# Side-chain changes in a minibinder against Protein MIX23

The target was Protein MIX23: MAASMNKECDCSDFMKFQECLKTMRTVDDRIIHGLNTAIPTKLFASKVDVTETCKGLYEEIIQSHQARERAIRKCVTESGDIVMELSKQRDNDMDNIELLKDLRTAQTKLRLMKSEFYVDEIVNDRTFKAFYERCGTALKFPNKPRL

The starting minibinder was: SEREEKIRKQIRRAQIVQILIGNVIDDLEQIRDILEAGGVSESDREDIIRLLEQARVMTNAITFVLNFMVETL

The two are predicted to dock like this:
């Protein structure tokens, strides 16, 4: 499940990258669905079943969030390298209108890629909120996050 | 305290909204610059469409963050 979400996102086009992230984020939607359906049912069966289910879902959450973070970081790094190279070229060719346009486009792409870290923070918070609501008592987390 | 941490989280989320709004404003400013330069080439039209789609994505993200902030009050 988690390994199939290691597909390489296309960093050359922000909209393609965004669709890639949208697909990766559906993993969290499935985890939340599992929390909302499986945990209530297993409470009627036994506490041991709830504990084991919650541990498995926690690992899925971690793997999903790490995969998205890696994908965003890769594209931010690649986009940043392009901005840096175009800036150097612009410094040596100040009157090149096409170069100035390319630089502005690259800077916009980098800024949008970086902002996906901020959106991802909220996605991760939402998943952990759902997780803690269903599993916090069963796993006896020592420090419940404030969400 | 627990209350202070919740307030810090909501402040952080509001700051994220401000960043996303900035992205929308920047795309709109780039569209304005294209239109003010005169003439609308096929390349300019393609750039405007791309910028509008990017702004729409950021607006959807803003709505998502705002909904989560309301849910966590």

Binding outcomes were computed from structures that were themselves predicted; nothing was measured.

(1) The first mutant was D26K+F64E. Binder Asp26 had formed a salt bridge with target Arg111, and Phe64 had rested against target Ile122, Val123 and Arg126. The predicted effect was negative, and the starting design remained the current lead. Lys26 placed a positive charge beside Arg111, while Glu64 made no lasting contact. Repulsion and lost nonpolar packing probably outweighed a new salt bridge from binder Glu71 to Arg126.

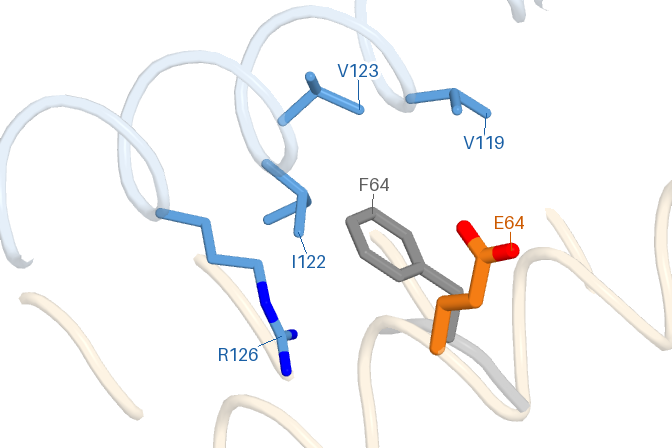
F64E is shown with the old side chain gray, the new one orange, and target Val119, Ile122, Val123 and Arg126 blue. Throughout, dashed lines are the polar contacts of just the one model drawn; only those that persist from model to model count as bonds in the text.

(2) In E5D+R50I, binder Glu5 had lacked a stable partner, and Arg50 had only grazed target Thr105. The calculation strongly disfavored the pair, which was dropped. Neither new residue engaged the target, and packing was lost between binder Asp26 and target Arg111, and from binder Val57 and Met58 to target Phe14. The helices may have shifted, but the contacts at the changed sites did not explain so large an effect.

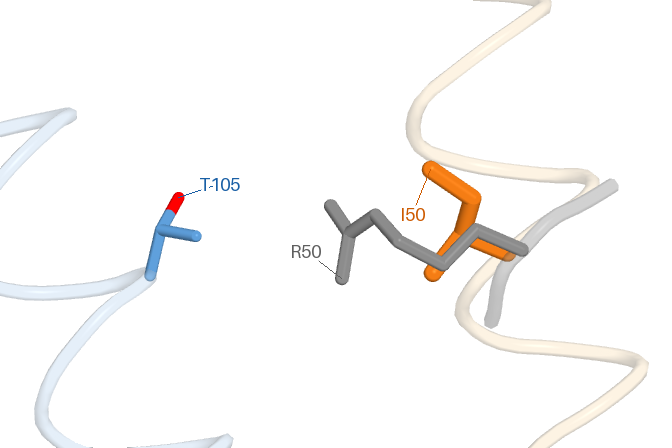
R50I is shown with target Thr105.

(3) V57L+F68Y altered the binder's second helix, where Val57 had contacted target Phe14, Met15 and Gln18, and Phe68 had lain against target Ile122, Asp125, Arg126 and Lys129. The result was a predicted loss, leaving the current lead unchanged. Tyr68 kept its neighbors and added a hydrogen bond to Asp125, but Leu57 no longer reached Phe14. Leucine may have fitted less well than the compact valine, although it was not tested alone.

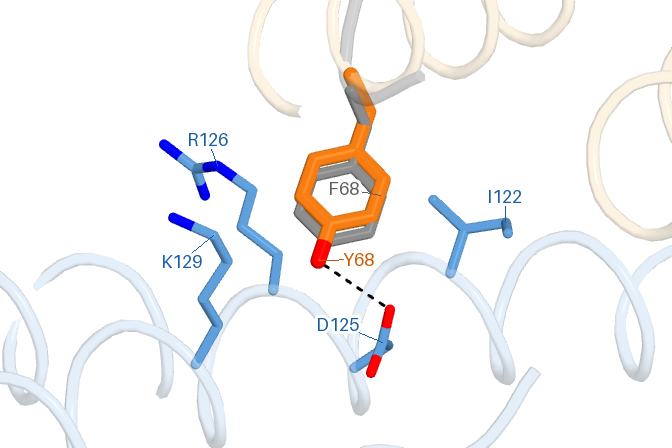
F68Y is shown with target Ile122, Asp125, Arg126 and Lys129.

(4) K9R+Q18E replaced binder Lys9 and Gln18, neither of which had touched the target consistently. This mutant was favored by the calculation and became the current lead. Arg9 lay against Arg146 in a target loop, whereas Glu18 remained without a partner. Arginine's broad, flat end group may have suited the loop, but the contributions of the two changes were not separated.

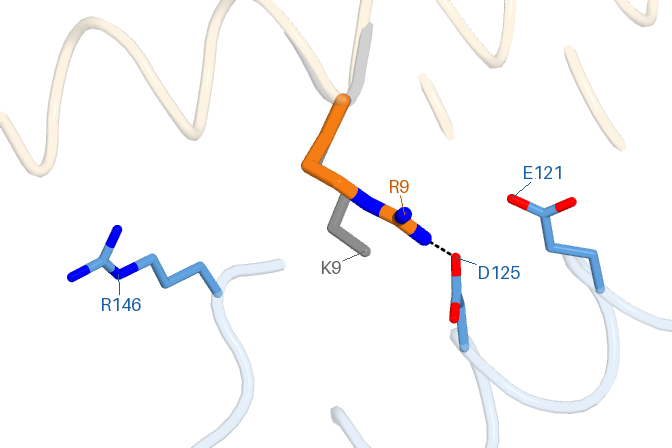
K9R is shown with target Glu121, Asp125 and Arg146.

(5) In A61Y+T72N, binder Ala61 had touched target Val119, and Thr72 had touched target Lys129. A predicted gain followed, and both changes were carried forward. Tyr61 retained the Val119 contact, leaned on target Glu116, and hydrogen-bonded to target Gln18, Arg25 and Glu116. Asn72 stayed against Lys129. Tyrosine plausibly spanned a gap that alanine could not, supplying both a ring for packing and a hydroxyl for polar partners.

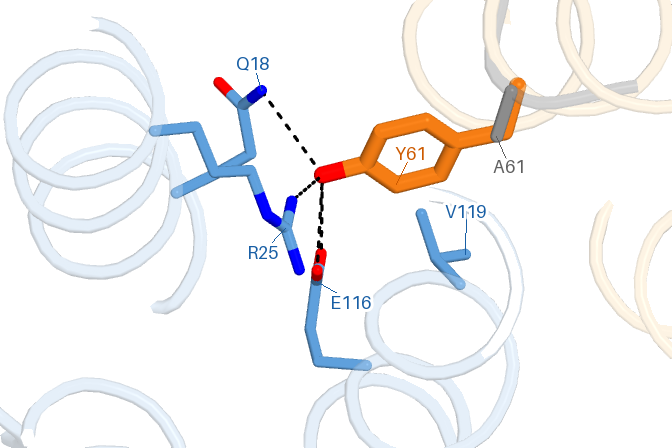
A61Y is shown with target Gln18, Arg25, Glu116 and Val119.

(6) E53R+F68Y changed binder Glu53, which had lain against target Met15, and Phe68, then in contact with target Ile122, Asp125 and Arg126. The pair was predicted to be neutral and was not kept. Both new residues preserved that packing, and Tyr68 hydrogen-bonded to the Asp125 backbone. Uncharged Met15 probably met the hydrocarbon part of residue 53, making the sign of its charge unimportant.

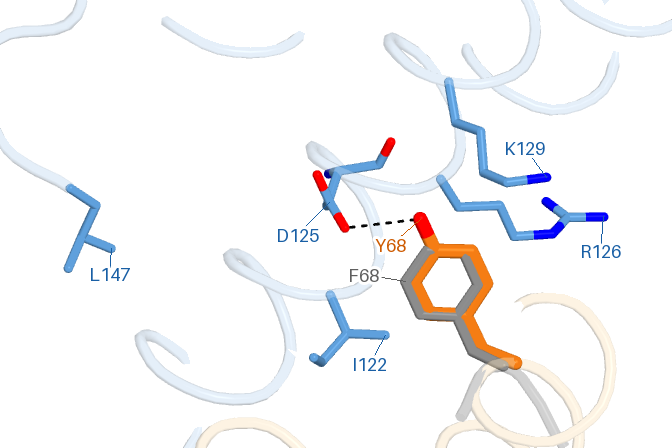
F68Y is shown with target Ile122, Asp125, Arg126, Lys129 and Leu147.

(7) Before D27L+S43E, binder Asp27 had only brushed target Thr108, and Ser43 had no persistent contact in the current lead. The predicted effect was positive, and the mutant became the current lead. Leu27 settled against target Leu112, and Glu43 formed a salt bridge with target Lys101, despite the like charge of target Glu98 nearby. The nonpolar contact, the ion pair or both could have been responsible.

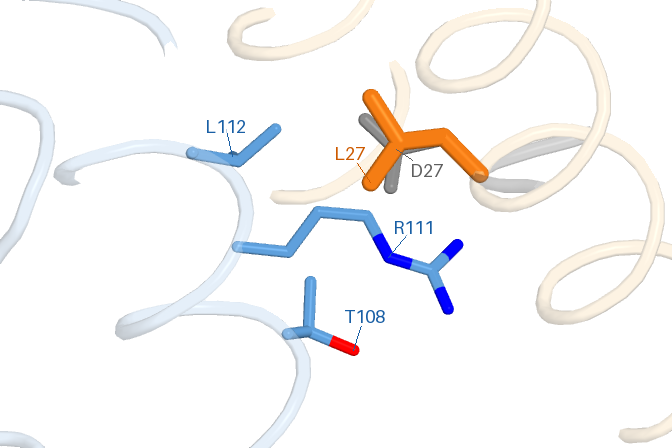
D27L is shown with target Thr108, Arg111 and Leu112.

(8) R9K+N72T restored two starting residues. Binder Arg9 had by then hydrogen-bonded to the backbone of target Arg146 and touched target Leu147, while Asn72 had contacted target Lys129. The calculation showed little difference, so the current lead stood. Lys9 merely grazed target Asp125, and Thr72 still met Lys129. Neither Arg9 nor Asn72 appeared essential here, although each had arrived in a favored pair.

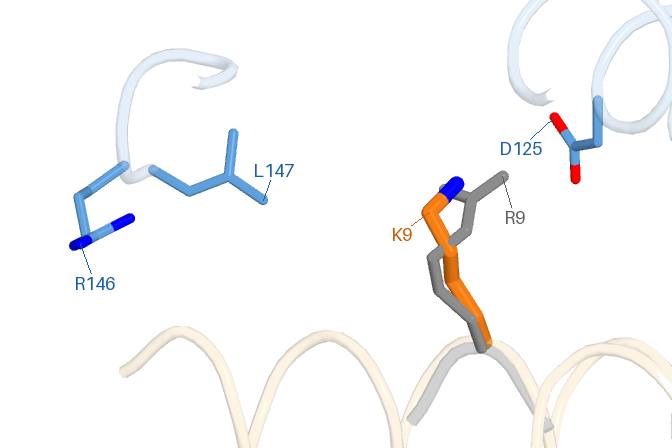
R9K is shown with target Asp125, Arg146 and Leu147.

(9) D47S+Y61R replaced binder Asp47, which had formed a salt bridge with target Lys101, and Tyr61, which had engaged target Gln18, Arg25, Glu116 and Val119. The mutant was predicted to be strongly deleterious and was discarded. Ser47 lost the bridge. Arg61 kept the Gln18 and Val119 contacts and paired with Glu116, but brought a positive charge close to Arg25. That repulsion, the missing ring and the lost bridge may all have contributed.

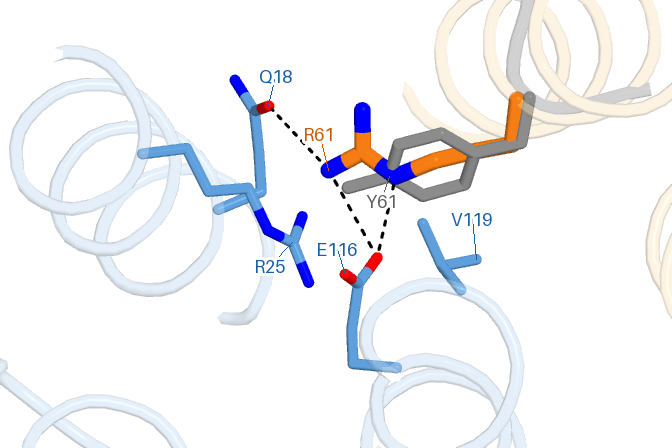
Y61R is shown with target Gln18, Arg25, Glu116 and Val119.

(10) E2M+E71K affected the ends of the binder, where Glu2 had made no regular target contact and Glu71 had skimmed target Lys129. The predicted effect was negligible, and neither change was retained. Met2 remained unengaged and Lys71 stayed marginal, probably too loosely associated with Lys129 for the charge reversal to matter.

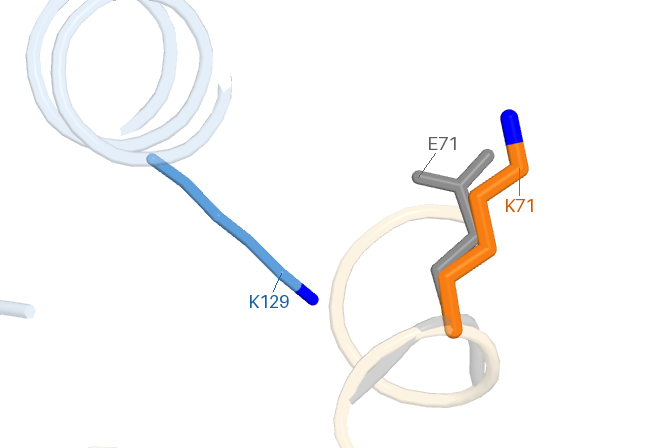
E71K is shown with target Lys129.

(11) In R9K+Y61P, binder Arg9 had contacted target Arg146 and Leu147, and Tyr61 had sat among target Gln18, Arg25, Glu116 and Val119. The calculation disfavored this mutant, and the current lead was kept. Lys9 maintained the loop contacts, but Pro61 touched only Val119, and binder Arg13 lost its hold on target Ile122 and Asp125. Likely causes included the missing tyrosine hydrogen bonds and the tendency of proline to distort a helix.

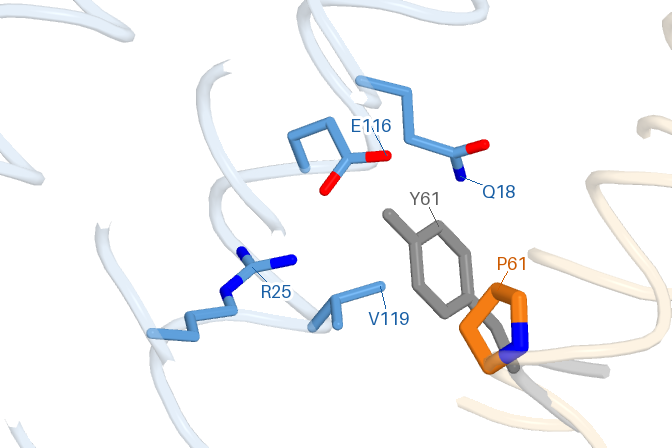
Y61P is shown with target Gln18, Arg25, Glu116 and Val119.

(12) E5S+Q54S shortened binder Glu5, which had lightly touched target Arg146, and Gln54, which had rested on target Met15 and Leu112. Neither gain nor loss was predicted, and the pair was set aside. Ser5 had no stable partner, and Ser54 made only glancing contact with target Phe14, Met15 and Leu112. The glutamine's packing therefore seemed dispensable.

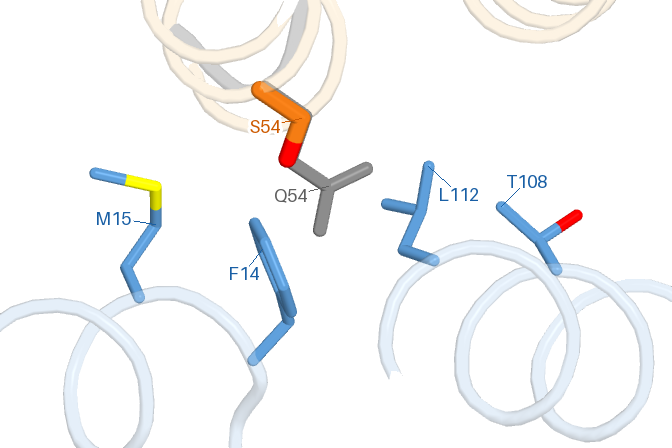
Q54S is shown with target Phe14, Met15, Thr108 and Leu112.

(13) In R13Y+E53R, binder Arg13 had lain against target Ile122 and formed a salt bridge with target Asp125, while Glu53 had contacted target Met15. The predicted outcome was neutral, leaving the current lead in place. Tyr13 covered Ile122 and hydrogen-bonded to Asp125, and Arg53 stayed on Met15. Tyrosine apparently offered a comparable combination of nonpolar surface and polar tip.

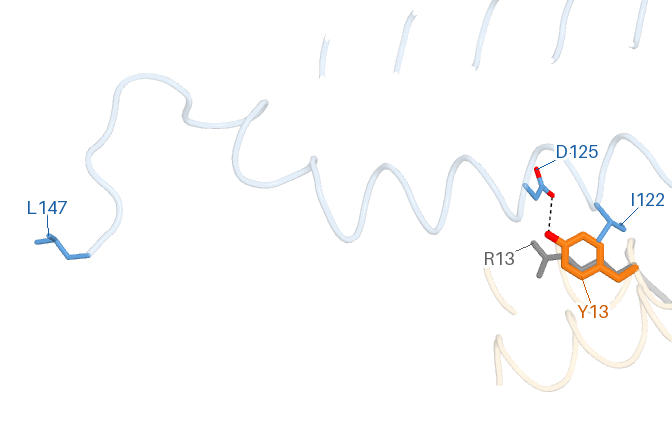
R13Y is shown with target Ile122, Asp125 and Leu147.

(14) F68W+E71Q changed binder Phe68, which had contacted target Ile122, Asp125, Arg126 and Lys129, and Glu71, at the fringe of Lys129. The calculation was indifferent to the pair, which was not adopted. Trp68 kept all those neighbors except Asp125, and Gln71 remained peripheral. The site seemed to accommodate a larger ring without rewarding it, and packing by binder Arg13 and Asn72 was lost.

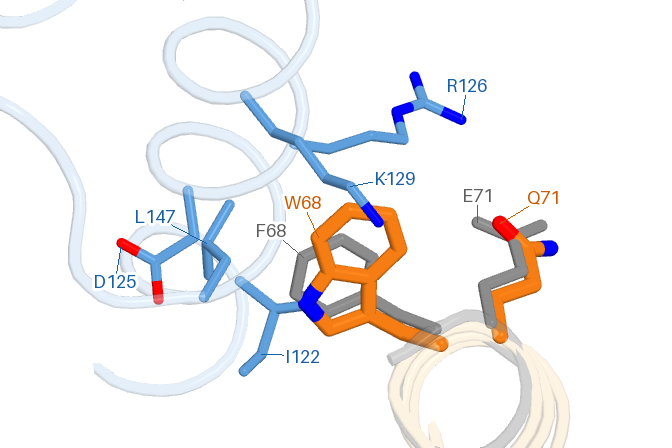
F68W+E71Q is shown with target Ile122, Asp125, Arg126, Lys129 and Leu147.

(15) D33S+E53K replaced binder Asp33, the salt-bridge partner of target Arg104, and Glu53, which had lain on target Met15. No appreciable effect was predicted, and the current lead stayed. Ser33 lost contact with the target, while Lys53 still met Met15. The Arg104 bridge probably contributed little, as is common when water competes for an ion pair.

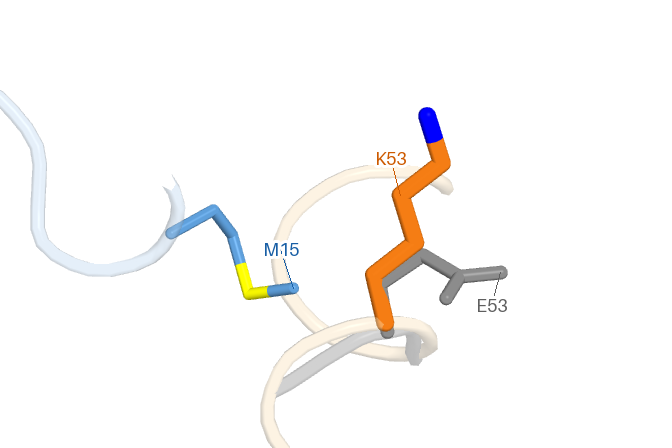
E53K is shown with target Met15.

(16) In V65I+N72T, binder Val65 had touched target Ile122, and Asn72 had touched target Lys129. The changes were predicted to be neutral and were not carried forward. Ile65 and Thr72 kept the same partners, suggesting that isoleucine's extra carbon was tolerated but added little useful packing.

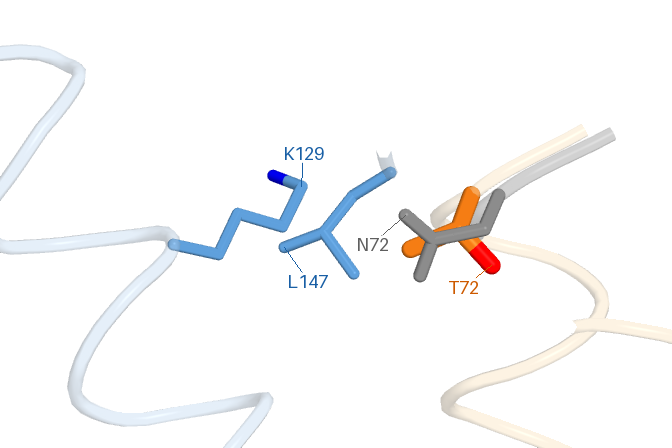
N72T is shown with target Lys129 and Leu147.

The best design was mutant 7, which carried K9R+Q18E+D27L+S43E+A61Y+T72N. It showed a large predicted gain over the start and had a confidently modelled interface. Its sequence was: SEREEKIRRQIRRAQIVEILIGNVIDLLEQIRDILEAGGVSEEDREDIIRLLEQARVMTNYITFVLNFMVENL

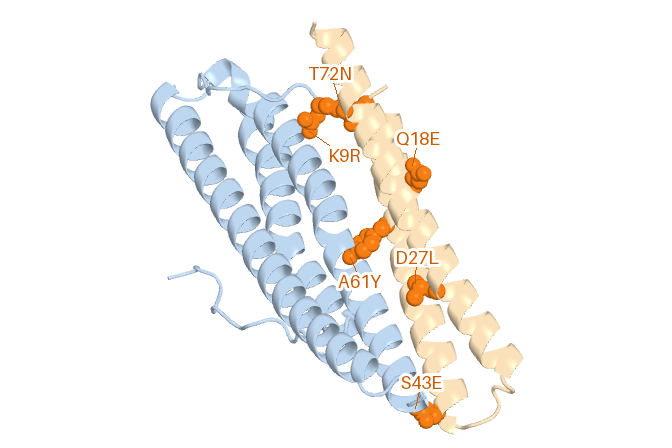
The final complex is shown with the target pale blue, the binder pale orange, and side chains that differ from the start as orange spheres.

Overall, the predictions favored two binder helices presenting a nonpolar face bordered by polar residues. On the first, Ile16, Ile19, Leu20 and Leu27 covered target Leu112, Tyr118, Val119 and Ile122. On the second, Val57 and Met58 met the patch around target Phe14 and Met15, while Phe64, Val65 and Phe68 gathered around target Ile122. At binder position 61, the favored designs carried tyrosine, an uncharged aromatic able to hydrogen-bond to both target Arg25 and Glu116. They also placed acidic residues at binder positions 43 and 47, facing target Lys101. Because changes came in pairs and some contact positions were never varied, these individual preferences remained inferences.

The calculations tolerated other aromatic rings at binder position 68, tyrosine at 13, either charge at 53 and 71, serine at 33 and 54, and conservative changes at 9, 65 and 72. The features to avoid, each seen in a disfavored pair, were positive charge at 26 beside target Arg111, arginine or proline at 61, an acid replacing the ring at 64, loss of the acid at 47 and, for less clear reasons, leucine at 57 and the combination E5D+R50I.